# Shaping a minibinder against a PorV domain protein

Target sequence: MNQKTILTALTLCALGGSLQAQAQEAKYFNPVTAAVPSLQITPDARAAGMGDQGTSTTPDPYSQYWNPAKFAFITSKAGFTLGYTPWLSRLVSDIALMQVSGYMKLGEDDRQALGASLRYFTMGKLPSWDASGRSLGEAHPNEFAIDASYSRKLSESYSMAVALRYIHSDQGTKEQGNNPGSALTADISGYLRKYISIGSAESLWSLGFNVRNIGSKISFDGGTTSSFVPANLGIGTGLLYPIDELNMISLNVEANKLLVPTPPLGDAKKAEEYQKISAVSGIFRSFTDAPGGFSEELKEVHWSIGAEYNYNDKFFMRAGYSYLHPTKGNLQAFTAGAGFRISAFRVDASYLMSTISDNPLDQTLRFNLAFDIEGLRSLFK

Starting minibinder, 67 residues: MKLEDFFKTGNIYYIIFYYLYMKYKNLKKKVEEDGEDDEEELKLAKKKLKMFMKHYPQFKQYEDEIE

Predicted starting complex, target first:
């Protein structure tokens, strides 16, 4: 074999590799998606102000969504929250998420807690059209979920929780032959906290996990086809550092990943096989099935980092950063939050500042009101 | 993707995309075929649709169907 033949073969291999790399890059706009994605919308301004995390943060009334195991360590006997989040308001008016949640401690030693929540997502009235563009009137897409949780301390440092959730989704597409879908799911979660010494200060280290929405797939056509619900694994850690008796600061980091298999690229046969994957099999496949391998699996992780300053349990300031790779959701945003405890209630707000141009979530505002029973009783005594 | 496939996903973002796409398409028809003067509204509808597709990359496959 002469040098010209060898050089020609090497050149063709190099060109082939370059063309394959370009084609592969163009095909990697392939996010993990699920039905009922409103279940992934952050409901509370505390978590939003910290970059969309709450799995390892200190116990609060908002814990039902993020990690109900935190209720086992909460000090107040009972409380509830209300929340309102306008959503995608830069694109469509009247899209919003509303939520109400509550918790109560059980038993003589307060080692157990119950939690519950209702979330309601609406798109208001939207025009509806058939395939030819002829008007079909108006549709009212909406989704809701009701859940309940039980949590328990298993030791002085560790707690766990389970939850059950009913999900209802009405896509407003009856004229296109679809009906509302329903699903039943479960969660399992844990929360660990330990005091550790850092310098002269006794600090609180925390670790949390939550596996949400373990359940069956959901159907809108009587079971002929089905879709994954947004099963999710959240893992977080954080540190609460007391500067002094009045001033505390915390830092938290969290990772969230959908436990939903990555859709196949460009192959109708593989798309049909994807439809047949069960919800349970899908959870286990979600860690290894991305077409681009391990590198693509890492891009499916939503990262959050955030800090909270707490003055005398009365004033809170928060900052955070939320990151999801551009090919998987393109979220790169700073967040800010503030909160005030006023007598019997707490008010929290948050604001999102996107670092990418034309982000429809930019300038998202959230508002929450929270109450606890001890504050209410002291107000009226 | 066919419109009927949008409604089988169970994903409200496909419903949002459907709304934005059909609003754009109907306005484009009004301006280009019927000669109506809604060109500013057509530009806004196109901008909103492109903003949505940029943020939700599963819809980028339809970018070529937008002018």
């Amino acid at each position: 074999m002469n040098q010209k033949t060898i050089l020609t073969a090497l050149t063709l291999c190099a060109l082939g590799g370059s063309l394959q790399a370009q084609a592969q890059e163009a095909k990697y706009f392939n996010p993990v998606t699920a039905a009922v994605p409103s279940l992934q919308i952050t409901p509370d301004a505390r978590a939003a102000g910290m970059g969309d995390q709450g799995t390892s943060t200190t116990p609060d009334p908002y814990s039902q969504y993020w990690n109900p195991a935190k209720f086992a360590f909460i000090t107040s006997k009972a409380g509830f929250t209300l929340g309102y989040t306008p959503w995608l308001s830069r694109l469509v008016s009247d899209i919003a998420l509303m939520q109400v949640s509550g918790y109560m401690k059980l038993g003589e030693d307060d080692r157990q807690a119950l939690g519950a929540s209702l979330r309601y997502f609406t798109m208001g009235k939207l025009p509806s059209w058939d395939a030819s563009g002829r008007s079909l009137g108006e549709a009212h897409p909406n989704e809701f979920a009701i859940d309940a949780s039980y949590s328990r301390k298993l030791s002085e440092s560790y707690s766990m929780a389970v939850a059950l959730r009913y999900i209802h989704s009405d896509q407003g597409t009856k004229e296109q032959g679809n009906n509302p879908g329903s699903a039943l799911t479960a969660d399992i979660s844990g929360y660990l906290r330990k005091y550790i010494s850092i310098g002269s200060a006794e600090s609180l280290w925390s670790l949390g996990f939550n596996v949400r929405n373990i359940g069956s797939k959901i159907s809108f056509d009587g079971g002929t086809t089905s879709s994954f619900v947004p099963a999710n694994l959240g893992i977080g850690t954080g540190l609460l550092y007391p500067i002094d008796e009045l001033n505390m600061i915390s830092l938290n980091v969290e990772a969230n990943k959908l436990l939903v298999p990555t859709p196949p690229l460009g192959d109708a046969k593989k798309a049909e096989e994807y439809q047949k994957i069960s919800a349970v099999s899908g959870i286990f496949r979600s860690f290894t099935d991305a077409p681009g391998g391990f590198s693509e699996e890492l891009k499916e992780v939503h990262w959050s980092i955030g800090a909270e300053y707490n003055y005398n349990d009365k004033f809170f300031m928060r900052a955070g950063y939320s990151y999801l790779h551009p090919t998987k959701g393109n979220l790169q945003a700073f967040t800010a939050g503030a909160g005030f405890r006023i007598s019997a209630f707490r008010v929290d707000a948050s604001y999102l500042m996107s670092t990418i141009s034309d982000n429809p979530l930019d300038q998202t505002l959230r508002f929450n009101l929270a109450f606890d029973i001890e504050g209410l009783r002291s107000l009226f005594k | 993707m066919k419109l009927e496939d949008f409604f089988k996903t169970g994903n409200i973002y496909y419903i949002i995309f459907y709304y934005l796409y059909m609003k754009y398409k109907n306005l484009k028809k009004k301006v280009e075929e019927d000669g109506e003067d809604d060109e500013e509204e057509l530009k806004l509808a196109k901008k909103k649709l492109k903003m949505f597709m940029k943020h939700y990359p599963q819809f980028k496959q339809y970018e070529d169907e937008i002018e």

The target is a type IX secretion system PorV domain-containing protein from Porphyromonadaceae, and the site consists mostly of loops. Binder helix 2 initially lies against target Pro37, Trp87, Phe121, Met123 and Trp129. Helix 1 reaches target Thr173 and Gln176, helix 3 meets Leu91 and the Ser357 to Leu361 loop, and helix 4 rests on Phe29 and Pro31.

Every structure and binding effect here comes from computation, not experiment. Each round modifies the current lead, the best design so far, and is compared with it.

## Round 1: K54R + Y56K

Predicted binding is essentially unchanged by K54R + Y56K. In helix 3, binder Lys54 hydrogen-bonds to target Ser357, whereas Arg54 forms a salt bridge with Asp358 and a backbone hydrogen bond to Asn330. Binder Tyr56 only grazes target Leu88, and Lys56 finds no steady partner. The starting design remains the current lead.

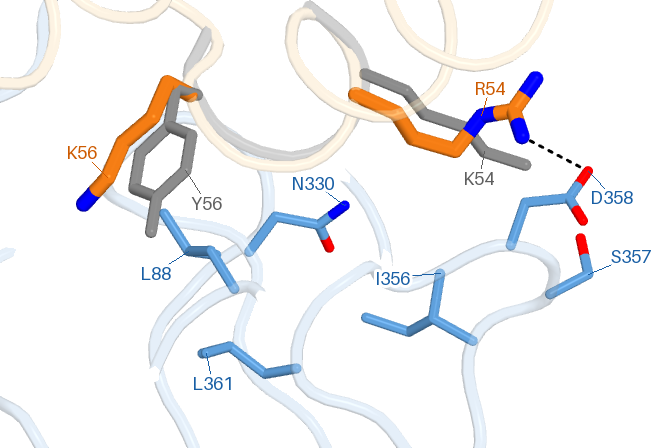
K54R + Y56K near target Leu88, Asn330, Ser357 and Asp358, with old side chains gray, new ones orange and target residues blue. Dashes in these pictures mark polar contacts in a single prediction; the text goes by what most predictions agree on, which may be fewer bonds.

## Round 2: K8G + P57R

K8G + P57R is predicted to boost binding, and both substitutions are kept. In helix 1, binder Lys8 brushes target Ser227, while Gly8 brushes Asn178 and Phe220. In helix 4, Arg57 retains proline's contact with target Phe29 and exchanges Gly329 for Pro31. Binder His55 also gains a hydrogen bond to the target Gly329 backbone. This round cannot apportion the credit.

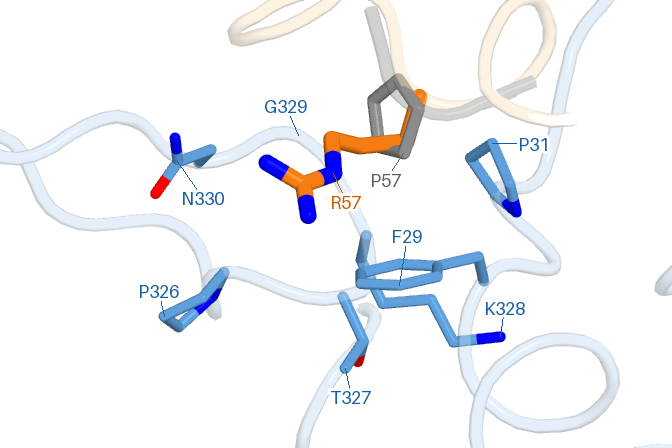
P57R beside target Phe29, Pro31 and Gly329.

## Round 3: N11R + L20I

Computed binding goes down sharply with N11R + L20I, and the pair is discarded. Binder Asn11, in the loop before helix 2, hydrogen-bonds to the target Ala34 backbone and packs against Pro37. Arg11 does neither, perhaps because it is too long for this corner. Binder Ile20 sits more firmly on target Leu91 and Val92 than leucine does, but may still share the blame.

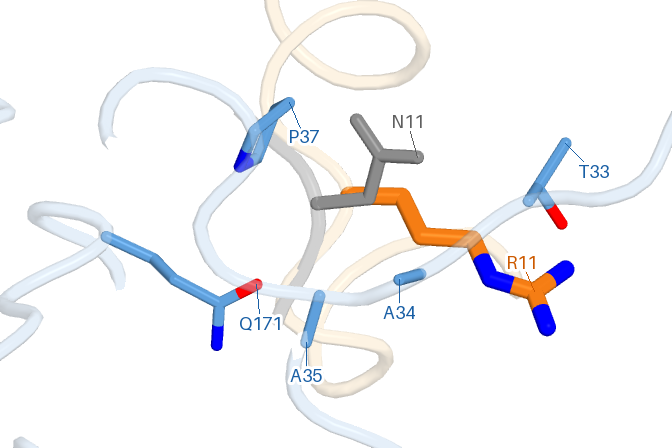
N11R near target Ala34, Pro37 and Gln171.

## Round 4: N11D

N11D leaves predicted binding about level and is not adopted. Binder Asp11 lacks the amide that can donate a hydrogen bond to target Ala34, and only skims Thr33 to Ala35, Pro37 and Gln171. Since aspartate closely resembles asparagine in shape, fit may matter more here than that bond.

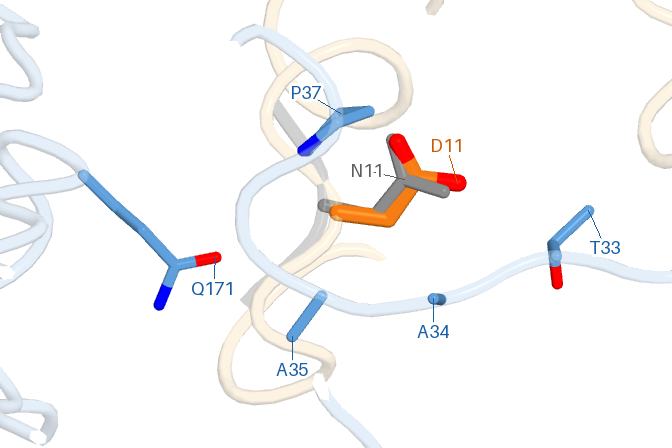
N11D near target Thr33, Ala34, Ala35 and Pro37.

## Round 5: L3R + F7E

With L3R + F7E, computed binding holds steady, so the current lead stands. Binder Leu3 contacts target Ala131, and Phe7 covers Thr173 and Gln176. Both charged replacements settle on Gln176, while binder Lys47 gains a salt bridge with target Asp358. This polar edge seems to tolerate charge, though gains elsewhere could mask a cost.

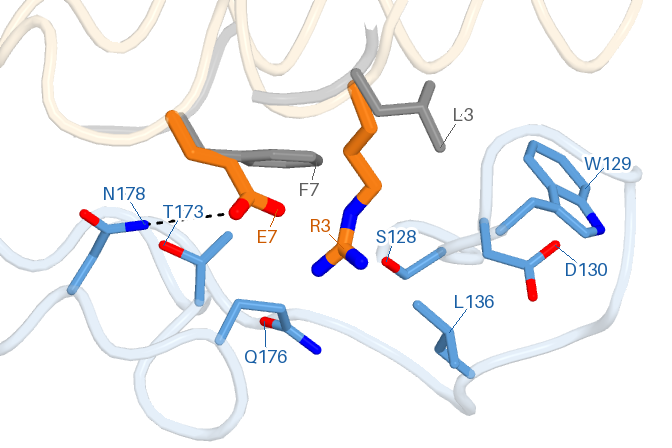
L3R + F7E near target Thr173, Gln176 and Asn178.

## Round 6: N11L + F52Y

N11L + F52Y is far inferior by the score and is dropped. Binder Leu11 lies against target Ala34 and Ala35, giving up asparagine's hydrogen bond and Pro37 contact. Binder Tyr52 meets target Leu91 just as phenylalanine does. The binder also shifts, and its Tyr13 loses a hydrogen bond to target Trp87. Either the bulkier leucine or the added hydroxyl could disturb the fit.

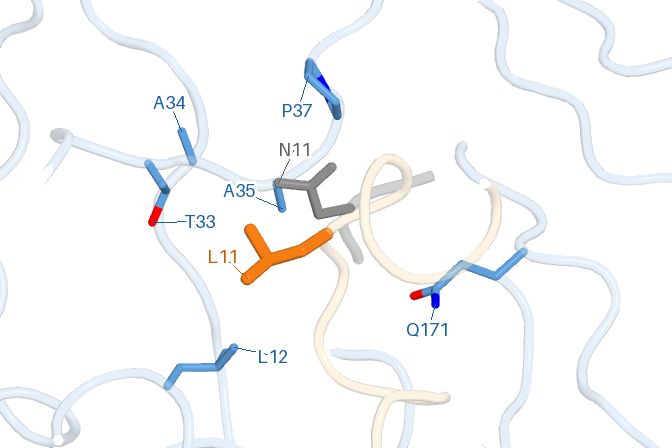
N11L beside target Ala34, Ala35 and Pro37.

## Round 7: F7Y + I12Y

Predicted binding is improved by F7Y + I12Y, and this variant becomes the current lead. At the start of helix 2, binder Ile12 contacts target Pro37, Phe121, Met123 and Glu143. Tyr12 leaves Glu143 but extends to Ser38, Ile41, Trp87 and Leu88, taking over from binder Tyr13 as the hydrogen-bond partner of Trp87. A ring with a polar tip plausibly suits this largely hydrophobic pocket.

Binder Tyr7 keeps target Thr173, trades Gln176 for Ser128 and makes a backbone hydrogen bond to Gln171, so it too may contribute.

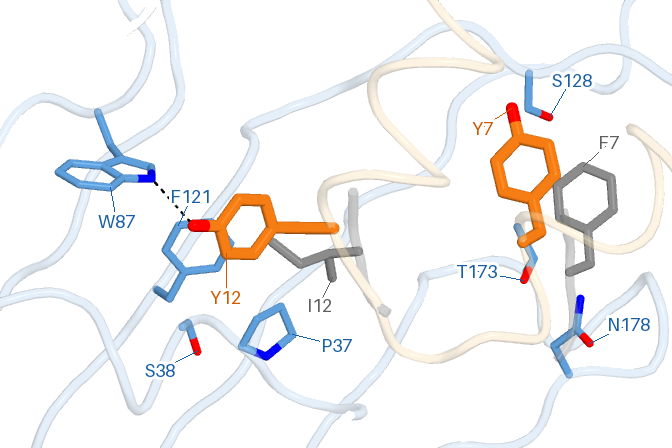
F7Y + I12Y among target Pro37, Trp87, Phe121, Ser128 and Thr173.

## Round 8: Y18N + Y19M

Y18N + Y19M is computed to be unfavorable and is set aside. In helix 2, binder Tyr18 hydrogen-bonds to the backbone of target Trp129 and Asp130, while the shorter Asn18 makes no lasting contact. Binder Tyr19 spreads over target Val92, Leu126, Pro127 and Trp129, of which Met19 retains only Val92. Losing the rings around Trp129 is a likely cause.

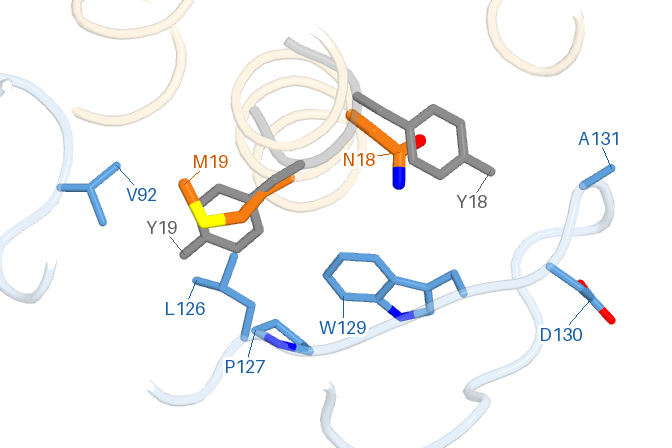
Y18N + Y19M near target Val92, Leu126, Pro127, Trp129 and Asp130.

## Round 9: N11Y + K54N

N11Y + K54N is predicted to diminish binding, leaving the current lead in place. Binder Tyr11 lies along target Thr33 to Ala35 without asparagine's hydrogen bond, and neighboring Tyr12 loses target Ile41 and Leu88, which suggests crowding. Binder Lys54, which in this lead engages target Ser357 and Asp358, gives way to a neutral asparagine with only a backbone hydrogen bond to Asn330. The lost salt bridge may also matter.

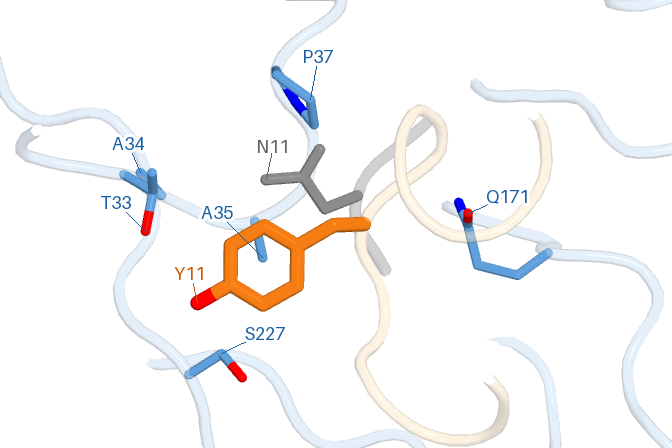
N11Y beside target Thr33, Ala34 and Ala35.

## Round 10: N26H

Computed binding goes up with N26H, which is carried forward. Farther along helix 2, binder Asn26 scarcely reaches target Trp129 and Gly133, whereas His26 packs against Trp129. The flat imidazole ring probably offers the tryptophan more surface. Helix 1 also gains contacts, with binder Leu3 meeting target Thr173 and Gln176, so the benefit may not be purely local.

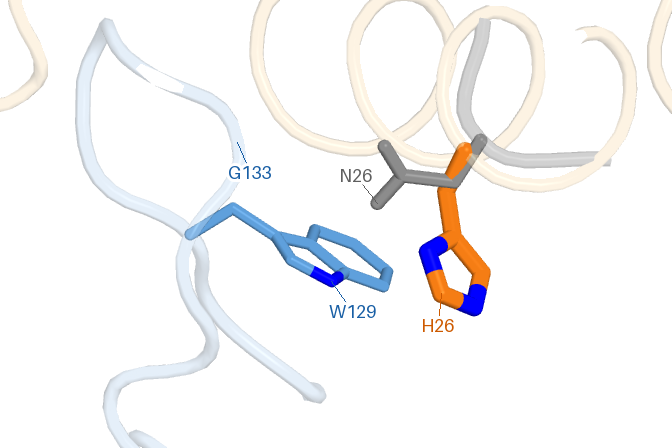
N26H beside target Trp129 and Gly133.

## Round 11: Y18R + M22L

Predicted binding is reduced by Y18R + M22L, and neither is kept. Binder Arg18 loses tyrosine's packing on target Trp129 and its hydrogen bonds to the Trp129 and Asp130 backbone. Binder Met22 rests on that tryptophan, but the shorter, branched Leu22 only grazes it. As in round 8, poorer coverage of Trp129 offers an explanation.

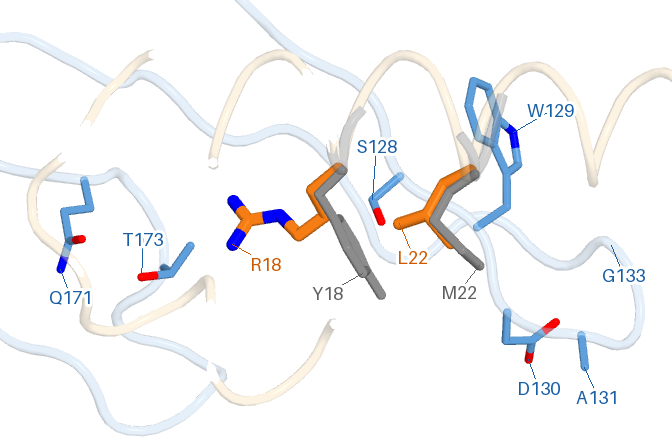
Y18R + M22L near target Ser128, Trp129 and Asp130.

## Round 12: Y7G

Y7G is inferior by the score and is rejected. Binder Tyr7 packs against target Gln171 and Thr173, whereas Gly7 offers only a backbone hydrogen bond to Thr173. Binder Leu3 loses its hold on target Thr173 and Gln176 too. Since glutamate is tolerated in round 5, the position may simply need a substantial side chain, for packing or to steady the helix.

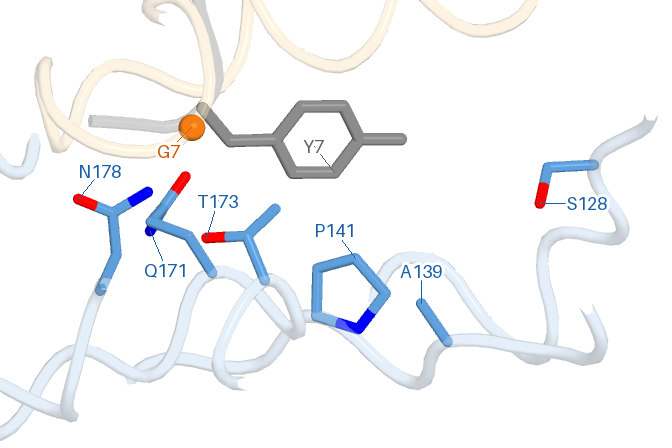
Y7G near target Gln171 and Thr173.

## Round 13: G8K

Restoring the original lysine with G8K is computed to be unfavorable, so glycine stays. Both residues lightly touch target Asn178 and Phe220, and binder Lys8 also brushes Ser227. These contacts do not explain the drop, though glycine may allow a better backbone shape near the end of helix 1. The reversal suggests that K8G contributes to the gain in round 2.

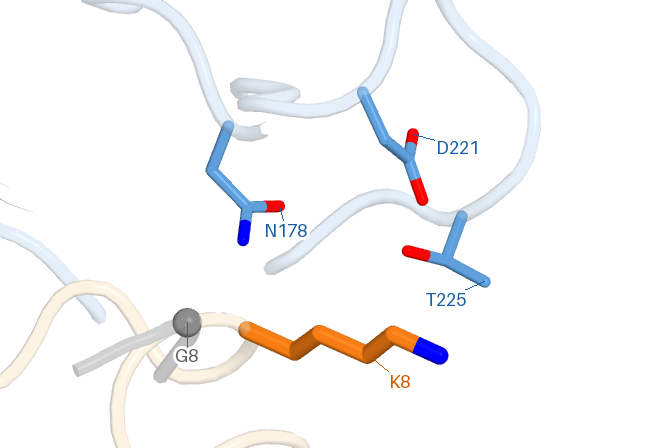
G8K near target Asn178, Asp221 and Thr225.

## Round 14: Y12L + H26Q

Computed binding goes down with Y12L + H26Q, and the current lead is retained. Binder Leu12 keeps target Phe121 and Met123 but turns toward Pro141, Glu143 and Gln171, abandoning the Pro37 and Trp87 side of the pocket and tyrosine's hydrogen bond. Binder Gln26, like histidine, packs against target Trp129. The contacts therefore point toward position 12, although the pairing prevents a firm attribution.

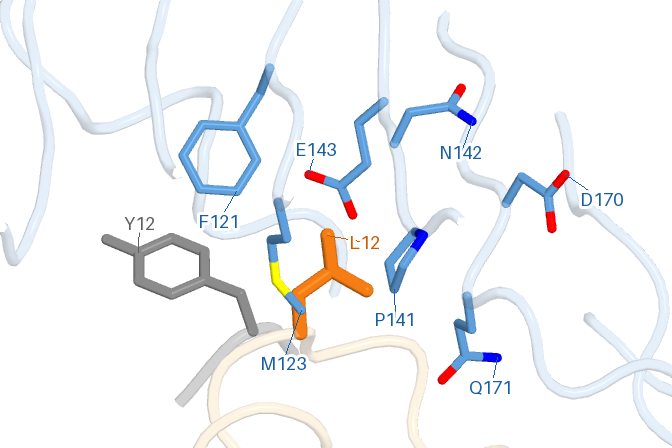
Y12L among target Phe121, Met123, Pro141, Glu143 and Gln171.

## Round 15: K29R

K29R makes no appreciable difference to predicted binding and is not adopted. Binder Lys29 in helix 2 has no steady target contact, and Arg29 merely skims target Ser132 and Gly133. The position appears peripheral.

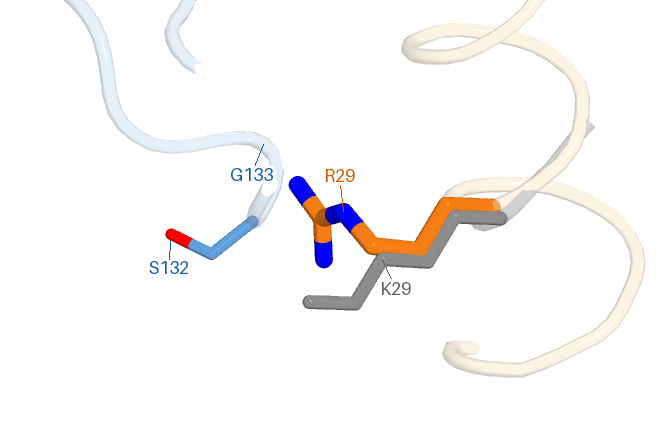
K29R near target Ser132 and Gly133.

## The resulting design

The best design overall comes from round 10 and carries F7Y + K8G + I12Y + N26H + P57R. It is far superior to the start by the score, and its interface is predicted with confidence.

Final sequence: MKLEDFYGTGNYYYIIFYYLYMKYKHLKKKVEEDGEDDEEELKLAKKKLKMFMKHYRQFKQYEDEIE

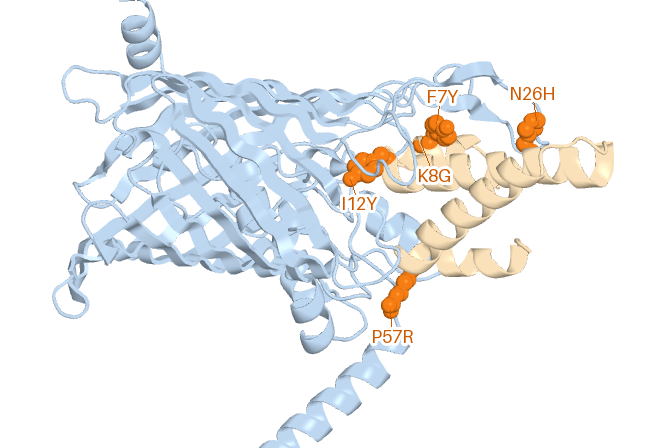
The final complex, with the target pale blue, the binder pale orange and side chains that differ from the start as orange spheres.

## What this target wants from a binder

The predictions favor an interface centered on binder helix 2. Tyr12 fills the pocket around target Pro37, Trp87 and Phe121, while Tyr18, Tyr19, Met22 and His26 gather around target Trp129. Rings and methionine's long nonpolar chain seem to suit these surfaces, though only His26 is tested alone.

Before that helix, the predictions favor a substantial side chain at binder position 7 against target Thr173, glycine at 8, and compact asparagine or aspartate at 11. On the other flank, binder Lys48, Met51, Phe52 and His55 cover target Arg90, Leu91 and Pro360, and either lysine or arginine at 54 can pair with target Asp358.

The changes to avoid, by these predictions, are glycine at binder position 7 and lysine at 8. Paired substitutions also argue, less directly, against bulkier residues at 11, leucine at 12 and thinning the side chains that surround target Trp129.